Q: How does a binder cover exposed hydrophobic side chains while also satisfying the charges around them? That is the problem at this site on bacterial large ribosomal subunit protein uL23, and the binder is a nanobody.

The target sequence: MDARDILIRPLITERTTELMAEGKYVFVVAKAANKIEISKAVSDIFKVKVESVNTVNVLGKVKRMGRSIGKRSDYKKAIVKLAAGETIEFFEA

The starting nanobody: EVQLVESGGGLVQAGESLRLSCAASGSTAGIYRYGWYRQPPGKQREGVAAIYDGGYIMYAESVKGRFAISKANAKNTVYLQMNSLRPEDTAVYYCKVKTKTGSYWGQGTQVTVSS

A model of the two together, with the target as the first chain:
């Protein structure tokens, strides 16, 4: 699987921004991607050493909107811990 | 050392398009990230788009769907296609590249979008 197919986008929230201070970076990743593939993709793309990867499957929430029911898509996120001294530059403040 | 030259800026009307170019020269073999940043009048410089070696692309939320970054590897040139321009896109646009040893910035090119 190509690295650009593995890493979909960074996940930037108030919570994940706090994690960056701990050297942890969160990405939305391909559902089929495993920890080894994610680690290699991050290392290859950002030219950083990856210490560990944890993944979480996030189920889409079911929302009732008047007379209809909607569901957001499921997604997989990866929490990537970089080796000490490594950082990744994102755009979000 | 890497030298960057931006071009393609100018004055346009809202809704029009511009294409920025950034040509890299010098020690370009180590470049793994090309990026576009902008500094609106009276504001801090902010990221716009980036393309990594291997094709991974990132956009600022404010430009998604309107701007497209691309790279011509043989020319060491990165482009920013800016469509559906708005007055709030008015800024000096900067090219930035990263190597393992450092970052390099271009001189900036002015983009002005009038209503």
């Amino acid at each position: 699987m190509d690295a650009r197919d593995i890493l979909i986008r960074p996940l930037i929230t108030e919570r994940t921004t706090e994690l960056m201070a701990e050297g942890k970076y969160v990405f939305v990743v391909a559902k089929a991607a495993n920890k080894i593939e994610i680690s290699k993709a991050v290392s290859d793309i950002f030219k950083v050493k990856v210490e560990s990867v944890n993944t979480v499957n996030v189920l889409g929430k079911v929302k009732r909107m008047g007379r209809s029911i909607g569901k957001r898509s499921d997604y997989k996120k990866a929490i990537v811990k970089l080796a000490a001294g490594e950082t990744i530059e994102f755009f979000e403040a | 050392e890497v030298q960057l030259v931006e071009s393609g800026g100018g004055l346009v009307q809202a809704g029009e398009s511009l294409r920025l170019s950034c040509a890299a020269s010098g020690s370009t073999a180590g470049i793994y990230r090309y990026g576009w940043y902008r500094q609106p009048p009276g504001k801090q410089r902010e990221g716009v788009a980036a393309i990594y070696d291997g094709g991974y692309i990132m956009y600022a939320e404010s430009v998604k769907g309107r701007f497209a970054i691309s790279k011509a590897n043989a020319k060491n040139t990165v482009y920013l296609q800016m469509n559906s321009l708005r007055p709030e896109d008015t800024a000096v646009y900067y090219c930035k590249v990263k190597t393992k040893t450092g970052s390099y910035w271009g001189q900036g090119t002015q983009v002005t979008v009038s209503s």

A: All structures and outcomes here are computed predictions, not measurements. Numbering is sequential along each chain, with no antibody scheme, and residues are the binder's unless marked as the target's.

Initially, Tyr52 and Tyr56 cover target Ile45 and Phe46, while Tyr37, Ala50 and Met58 meet target Phe91. Arg33, Lys96 and Lys98 form salt bridges with target Glu89. Each round is compared with the parent, the best design so far.

Q: Tell me if Tyr32→Asn compromises binding.

A: Yes, predicted binding is compromised. Tyr32, in CDR1, lies against target Lys47, and the variant has no reliable pose. Asparagine may be too small to replace the ring along lysine's hydrocarbon stem.

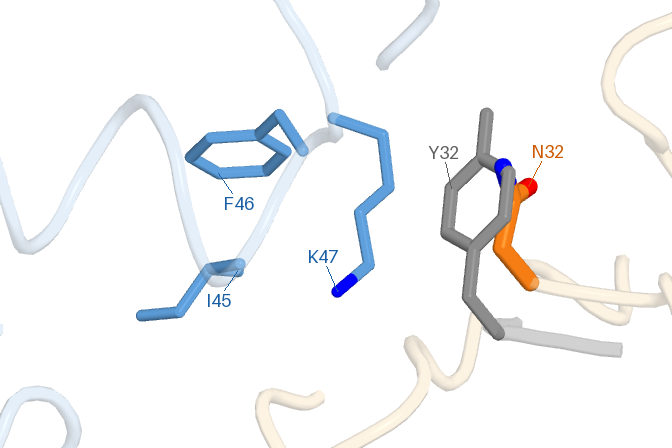
Tyr32→Asn near target Ile45, Phe46 and Lys47, with the old side chain gray, the new one orange and target residues blue. The close-ups each come from a single predicted structure, whose polar contacts are dashed; the text goes by what most predictions agree on, which may be fewer bonds.

Q: Is Gly54→Ser likely to hurt the interaction?

A: No, it is predicted to help, and this becomes the parent. Gly54, in CDR2, only grazes target Arg4, whereas serine makes a backbone hydrogen bond to it. Asp53 also gains a salt bridge with target Lys47, so replacing flexible glycine may steady the loop.

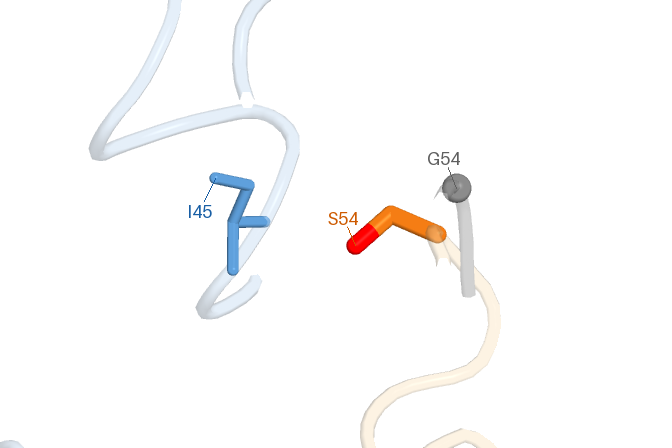
Gly54→Ser near target Ile45.

Q: What's the binding outcome of Tyr32→Asp?

A: A large predicted reduction. Aspartate loses the ring's contact with target Lys47 despite their opposite charges, and the Asp53 salt bridge goes too. Tyr52 trades target Ile45 for a hydrogen bond to the backbone of target Glu89, and Ser54 picks up that isoleucine, apparently without compensating.

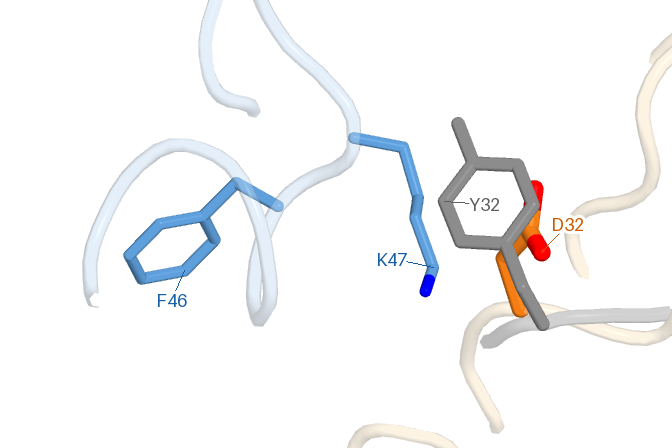
Tyr32→Asp near target Phe46 and Lys47.

Q: Tell me if Arg33→Lys/Tyr52→Val compromises binding.

A: Yes, severely in the prediction, with no dependable pose. The parent's Arg33 pairs with target Glu89, and Tyr52 covers target Ile45 and Phe46. Lysine keeps the charge while valine has much less reach than the ring, but either change could be responsible.

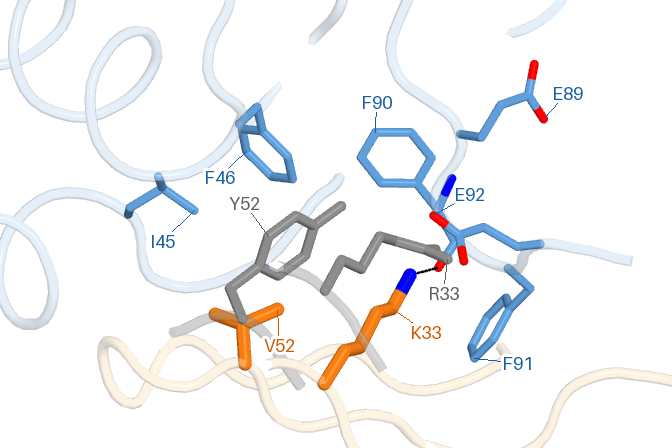
Arg33→Lys/Tyr52→Val near target Ile45, Phe46 and Glu89.

Q: Would Met58→Ile/Lys96→His hurt the interaction?

A: Yes, it is expected to. Like methionine, Ile58 touches target Pro10, Phe90 and Phe91. In CDR3, mostly neutral His96 loses the salt bridge to target Glu89, and Arg33 and Tyr37 lose their bonds to it, with Arg33 turning to the backbone of target Phe90. That suggests histidine is the costlier change, without isolating it.

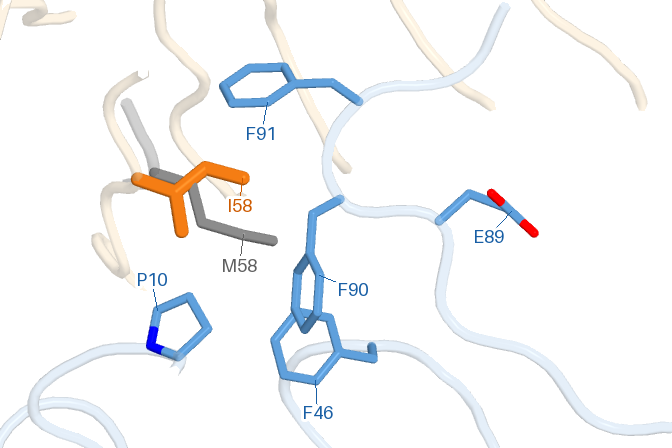
Met58→Ile near target Pro10, Phe90 and Phe91.

Q: What comes of Tyr52→Phe/Gly102→Asn?

A: A predicted improvement, and both carry forward. Phe52 covers target Ile45 and Phe46 without the hydroxyl, while Asn102, in CDR3, makes no lasting contact. Tyr32 gains target Phe46, Lys100 reaches target Lys47, and Arg33 swaps its salt bridge for a hydrogen bond to the backbone of target Glu89. A less polar ring may suit this patch, though neither change can be credited alone.

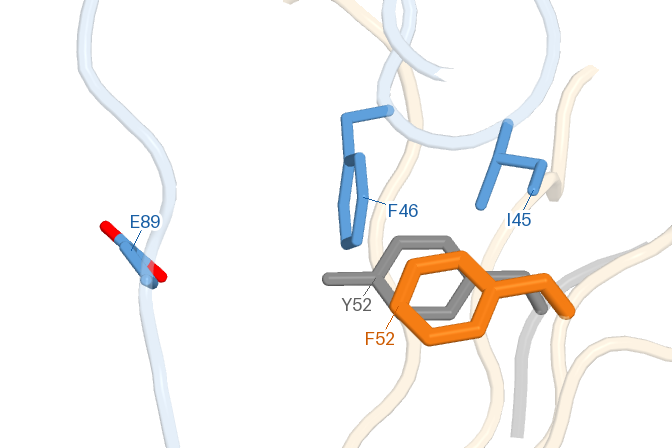
Tyr52→Phe near target Ile45, Phe46 and Glu89.

Q: Tell me if Ser54→Gly compromises binding.

A: Yes, modelled binding weakens. The backbone hydrogen bond to target Arg4 disappears, and both Asp53 and Lys100 let go of target Lys47. This reversal supports the idea that serine organizes the loop.

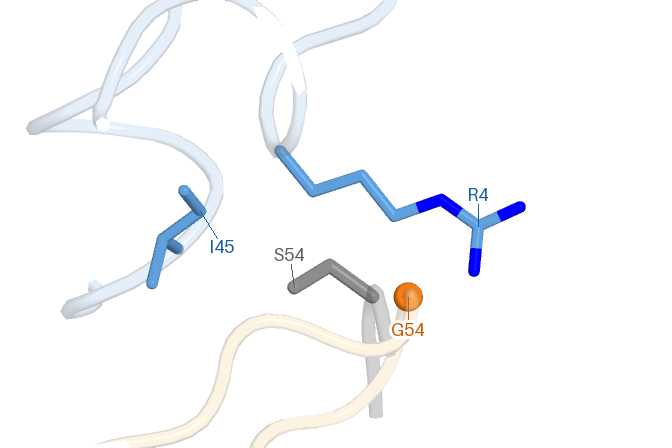
Ser54→Gly near target Arg4 and Ile45.

Q: Is Phe52→Leu/Tyr56→Phe/Lys98→His likely to hurt?

A: Yes, the prediction is far worse and gives no trustworthy pose. The parent's two rings share target Ile45 and Phe46, with Tyr56 also meeting target Arg4 and Leu7, while Lys98 only brushes target Glu89. Keeping the CDR2 pair hydrophobic is apparently insufficient in this combination.

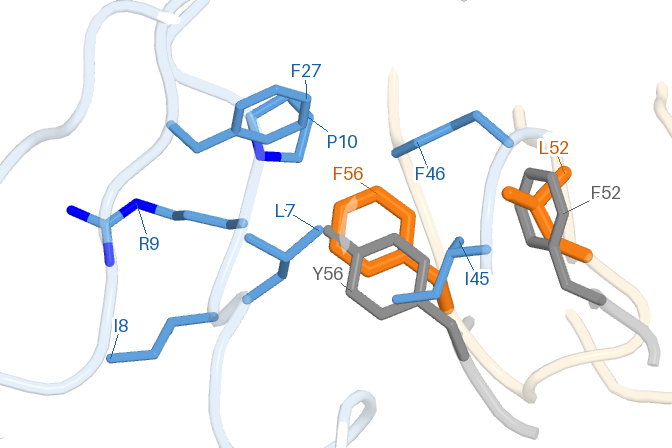
Phe52→Leu/Tyr56→Phe near target Leu7, Ile45 and Phe46.

Q: What's the outcome of Asp53→Ala/Ser54→Asn/Tyr56→Ser?

A: A large computed reduction, with no settled pose. This removes the charge paired with target Lys47, alters the residue bonded to target Arg4, and strips a ring from the hydrophobic patch. Their separate costs are unknown.

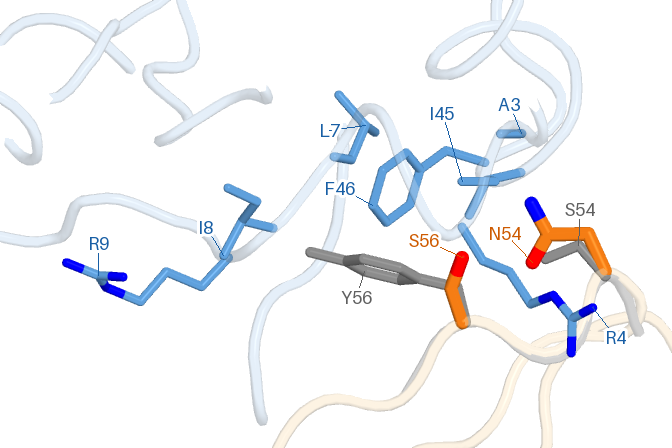
Ser54→Asn/Tyr56→Ser laid onto the parent's pose, near target Arg4, Leu7 and Ile45.

Q: Tell me if Tyr56→Lys compromises binding.

A: Yes, predicted binding falls sharply. Lysine hydrogen-bonds to the backbone of target Arg4, Leu7 and Ile8 and still touches target Ile45, but loses the ring's packing against target Leu7 and Phe46. Polar bonds seem a poor exchange for that broad hydrophobic cover.

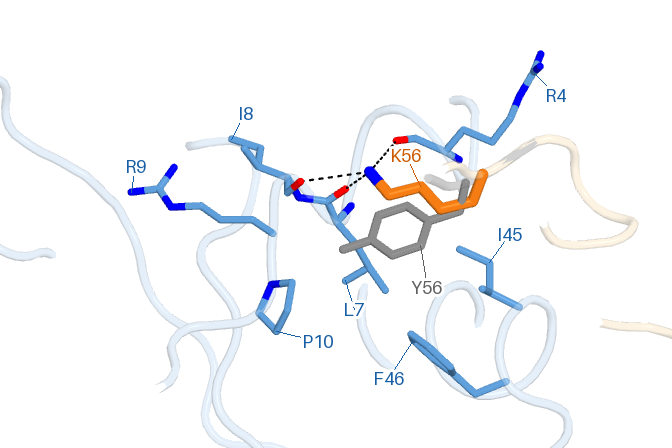
Tyr56→Lys near target Arg4, Leu7, Ile8, Ile45 and Phe46.

Q: Would Tyr32→Trp hurt the interaction?

A: No, it is predicted to stay about the same, so the parent stands. Tryptophan keeps the contacts with target Phe46 and Lys47, although Lys100 loses the latter. Unlike the small polar replacements, another aromatic appears to serve.

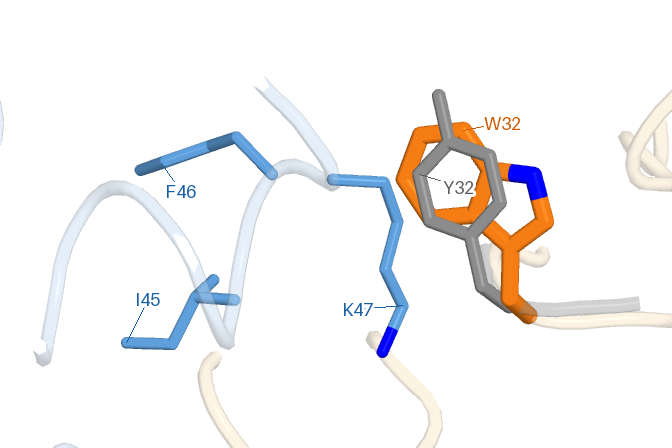
Tyr32→Trp near target Phe46 and Lys47.

Q: What's the binding outcome of Tyr32→Trp/Arg33→Gln?

A: A predicted reduction. Trp32 keeps the ring contacts, but Gln33 loses arginine's hold on target Glu89. Despite added packing by Ala50 and Met58, Tyr37 leaves target Phe91 and Lys64 approaches the like charge of target Arg9. Since tryptophan alone is neutral, glutamine is the likely cost.

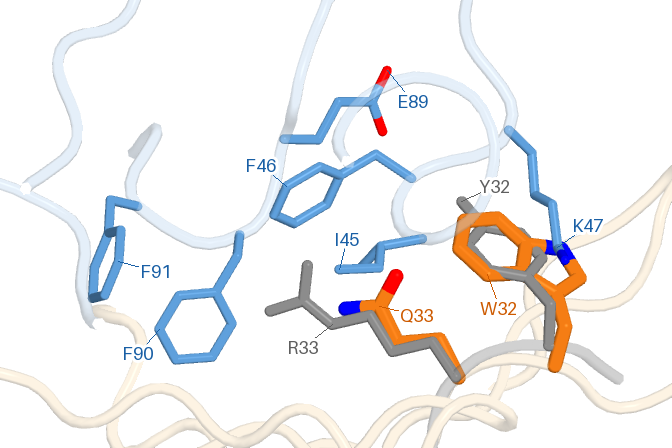
Tyr32→Trp/Arg33→Gln near target Phe46, Lys47 and Glu89.

Q: Tell me if Gly55→Leu/Tyr56→Glu/Tyr59→Phe compromises binding.

A: Yes, heavily as modelled, and no convincing pose emerges. Gly55 and Tyr59 only skim target Arg4 and Phe91, respectively. Replacing Tyr56 with a charge against hydrophobic residues is a plausible cause, though the other changes may contribute.

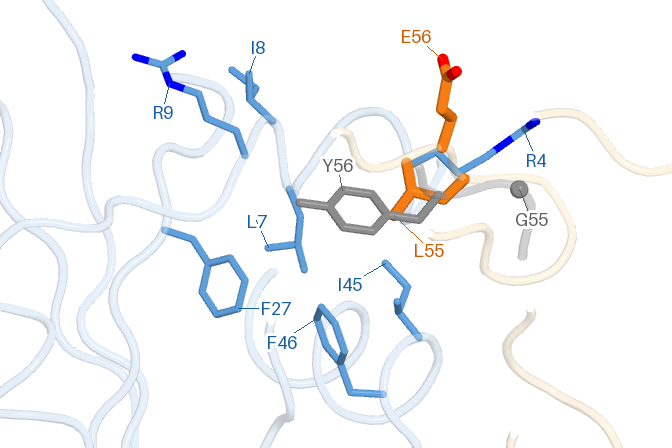
Gly55→Leu/Tyr56→Glu laid onto the parent's pose, near target Arg4, Leu7 and Phe46.

Q: Is Tyr32→Asp/Asp53→Ile/Tyr59→His likely to hurt?

A: Yes, it is expected to hurt greatly, and the pose is uncertain. Tyr59 is peripheral, but Tyr32 and Asp53 hold target Lys47 through packing and charge. Removing both kinds of chemistry could explain the loss.

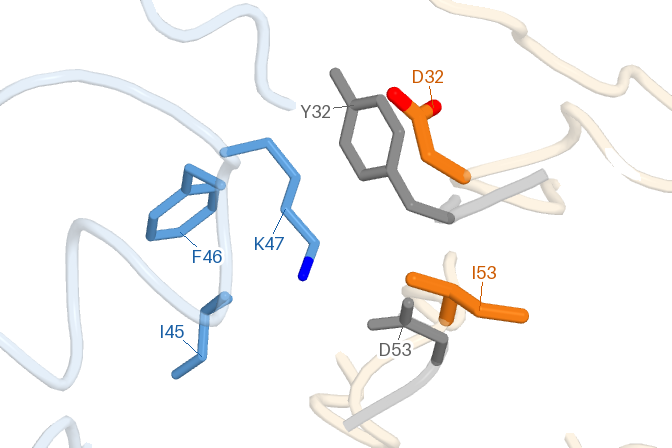
Tyr32→Asp/Asp53→Ile near target Phe46 and Lys47.

Q: What comes of Tyr32→Trp/Arg33→Gln/Ser103→Asp?

A: A predicted improvement, making this the parent. Trp32 retains target Phe46 and Lys47, while Gln33 and Lys96 lose the bonds to target Glu89. Met58 exchanges target Phe90 for Phe46, and framework Glu61 pairs backbone to backbone with target Glu92 and touches target Ala93.

The first two changes fare worse without Asp103, so it makes the difference in this combination. Yet neither serine nor aspartate at this CDR3 position steadily touches the target, so direct contacts don't explain why.

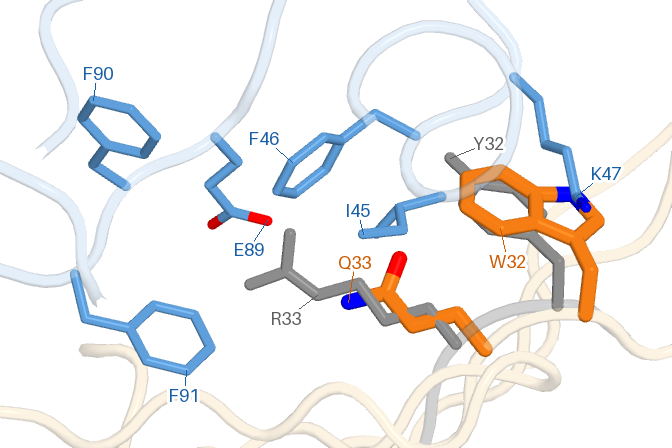
Tyr32→Trp/Arg33→Gln near target Phe46, Lys47, Glu89 and Phe91.

Q: Tell me if Tyr56→Asn compromises binding.

A: Yes, computed binding is far worse. The nanobody adopts a different pose, with Asn56 against target Ile12 and Thr13 instead of target Leu7, Ile45 and Phe46. The ring may therefore help set the binder's orientation.

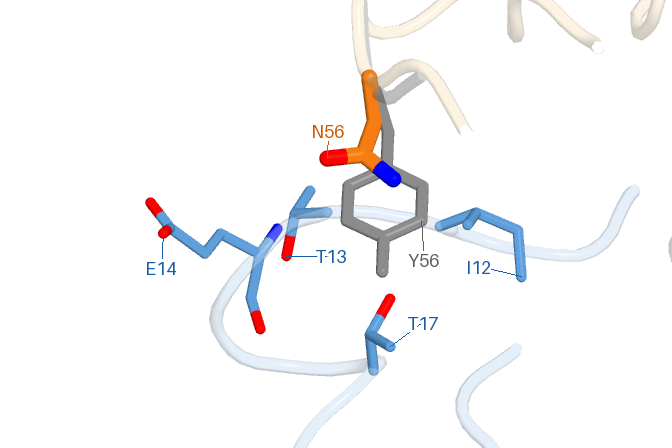
Tyr56→Asn near target Ile12 and Thr13, with the old binder laid onto the new pose.

Q: Would Trp32→Ile/Ser54→Tyr/Tyr56→Val hurt the interaction?

A: Yes, a large loss is predicted, without a reliable pose. Two rings touching target Phe46 become smaller branched side chains, and the serine bonded to target Arg4 becomes bulky. Lost coverage and crowding are both possible.

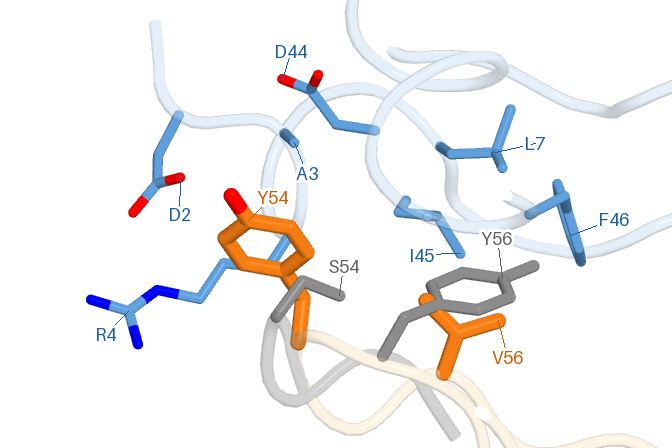
Ser54→Tyr/Tyr56→Val near target Arg4, Leu7, Ile45 and Phe46.

Q: What's the outcome of Asp53→Gln/Gly55→Gln/Tyr56→Trp?

A: A large predicted reduction, again with no clear pose. Gln53 lacks the charge that pairs with target Lys47, Gln55 adds bulk near target Arg4, and tryptophan may not fit tyrosine's place on the hydrophobic patch. These effects cannot be separated.

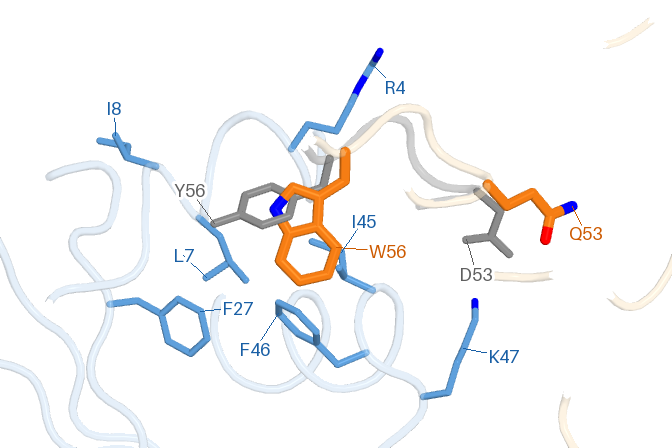
Asp53→Gln/Tyr56→Trp laid onto the parent's pose, near target Leu7, Phe46 and Lys47.

Q: Which design is best overall?

A: The one carrying Tyr32→Trp/Arg33→Gln/Tyr52→Phe/Gly54→Ser/Gly102→Asn/Ser103→Asp. It is predicted to bind far better than the start, with a confidently modelled interface.

Its sequence: EVQLVESGGGLVQAGESLRLSCAASGSTAGIWQYGWYRQPPGKQREGVAAIFDSGYIMYAESVKGRFAISKANAKNTVYLQMNSLRPEDTAVYYCKVKTKTNDYWGQGTQVTVSS

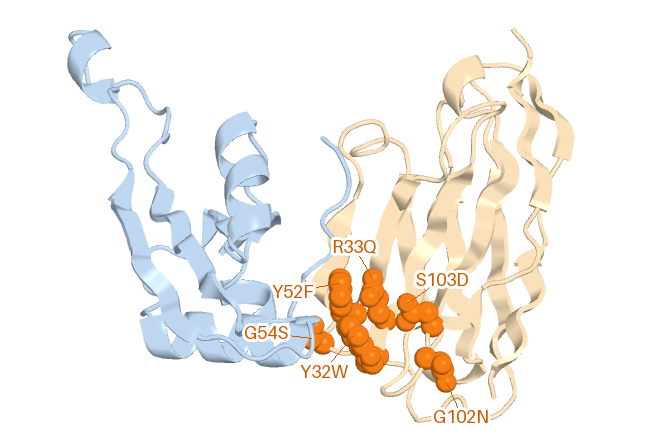
The whole final complex, with the target pale blue, the binder pale orange and side chains that differ from the start as orange spheres.

Q: What does this target want from a binder?

A: The predictions favor aromatic cover around target Leu7, Ile45, Phe46 and Lys47, supplied by Tyr56, Phe52 and tyrosine or tryptophan at 32. At the edge, they favor Asp53 opposite target Lys47 and Ser54 beside target Arg4. Tyr37, Ala50 and Met58 provide nonpolar surface for target Phe91, and Tyr37 also hydrogen-bonds to target Glu89. Salt bridges to that glutamate appear dispensable in the design with Asp103, where Glu61 engages the target's tail, although Glu46 sits near the like charge of target Glu92.

They disfavor small polar residues at 32, glycine at 54, and Gln33 without Asp103. Above all, they favor keeping Tyr56: every variant replacing it fares far worse, though only lysine and asparagine are tested alone.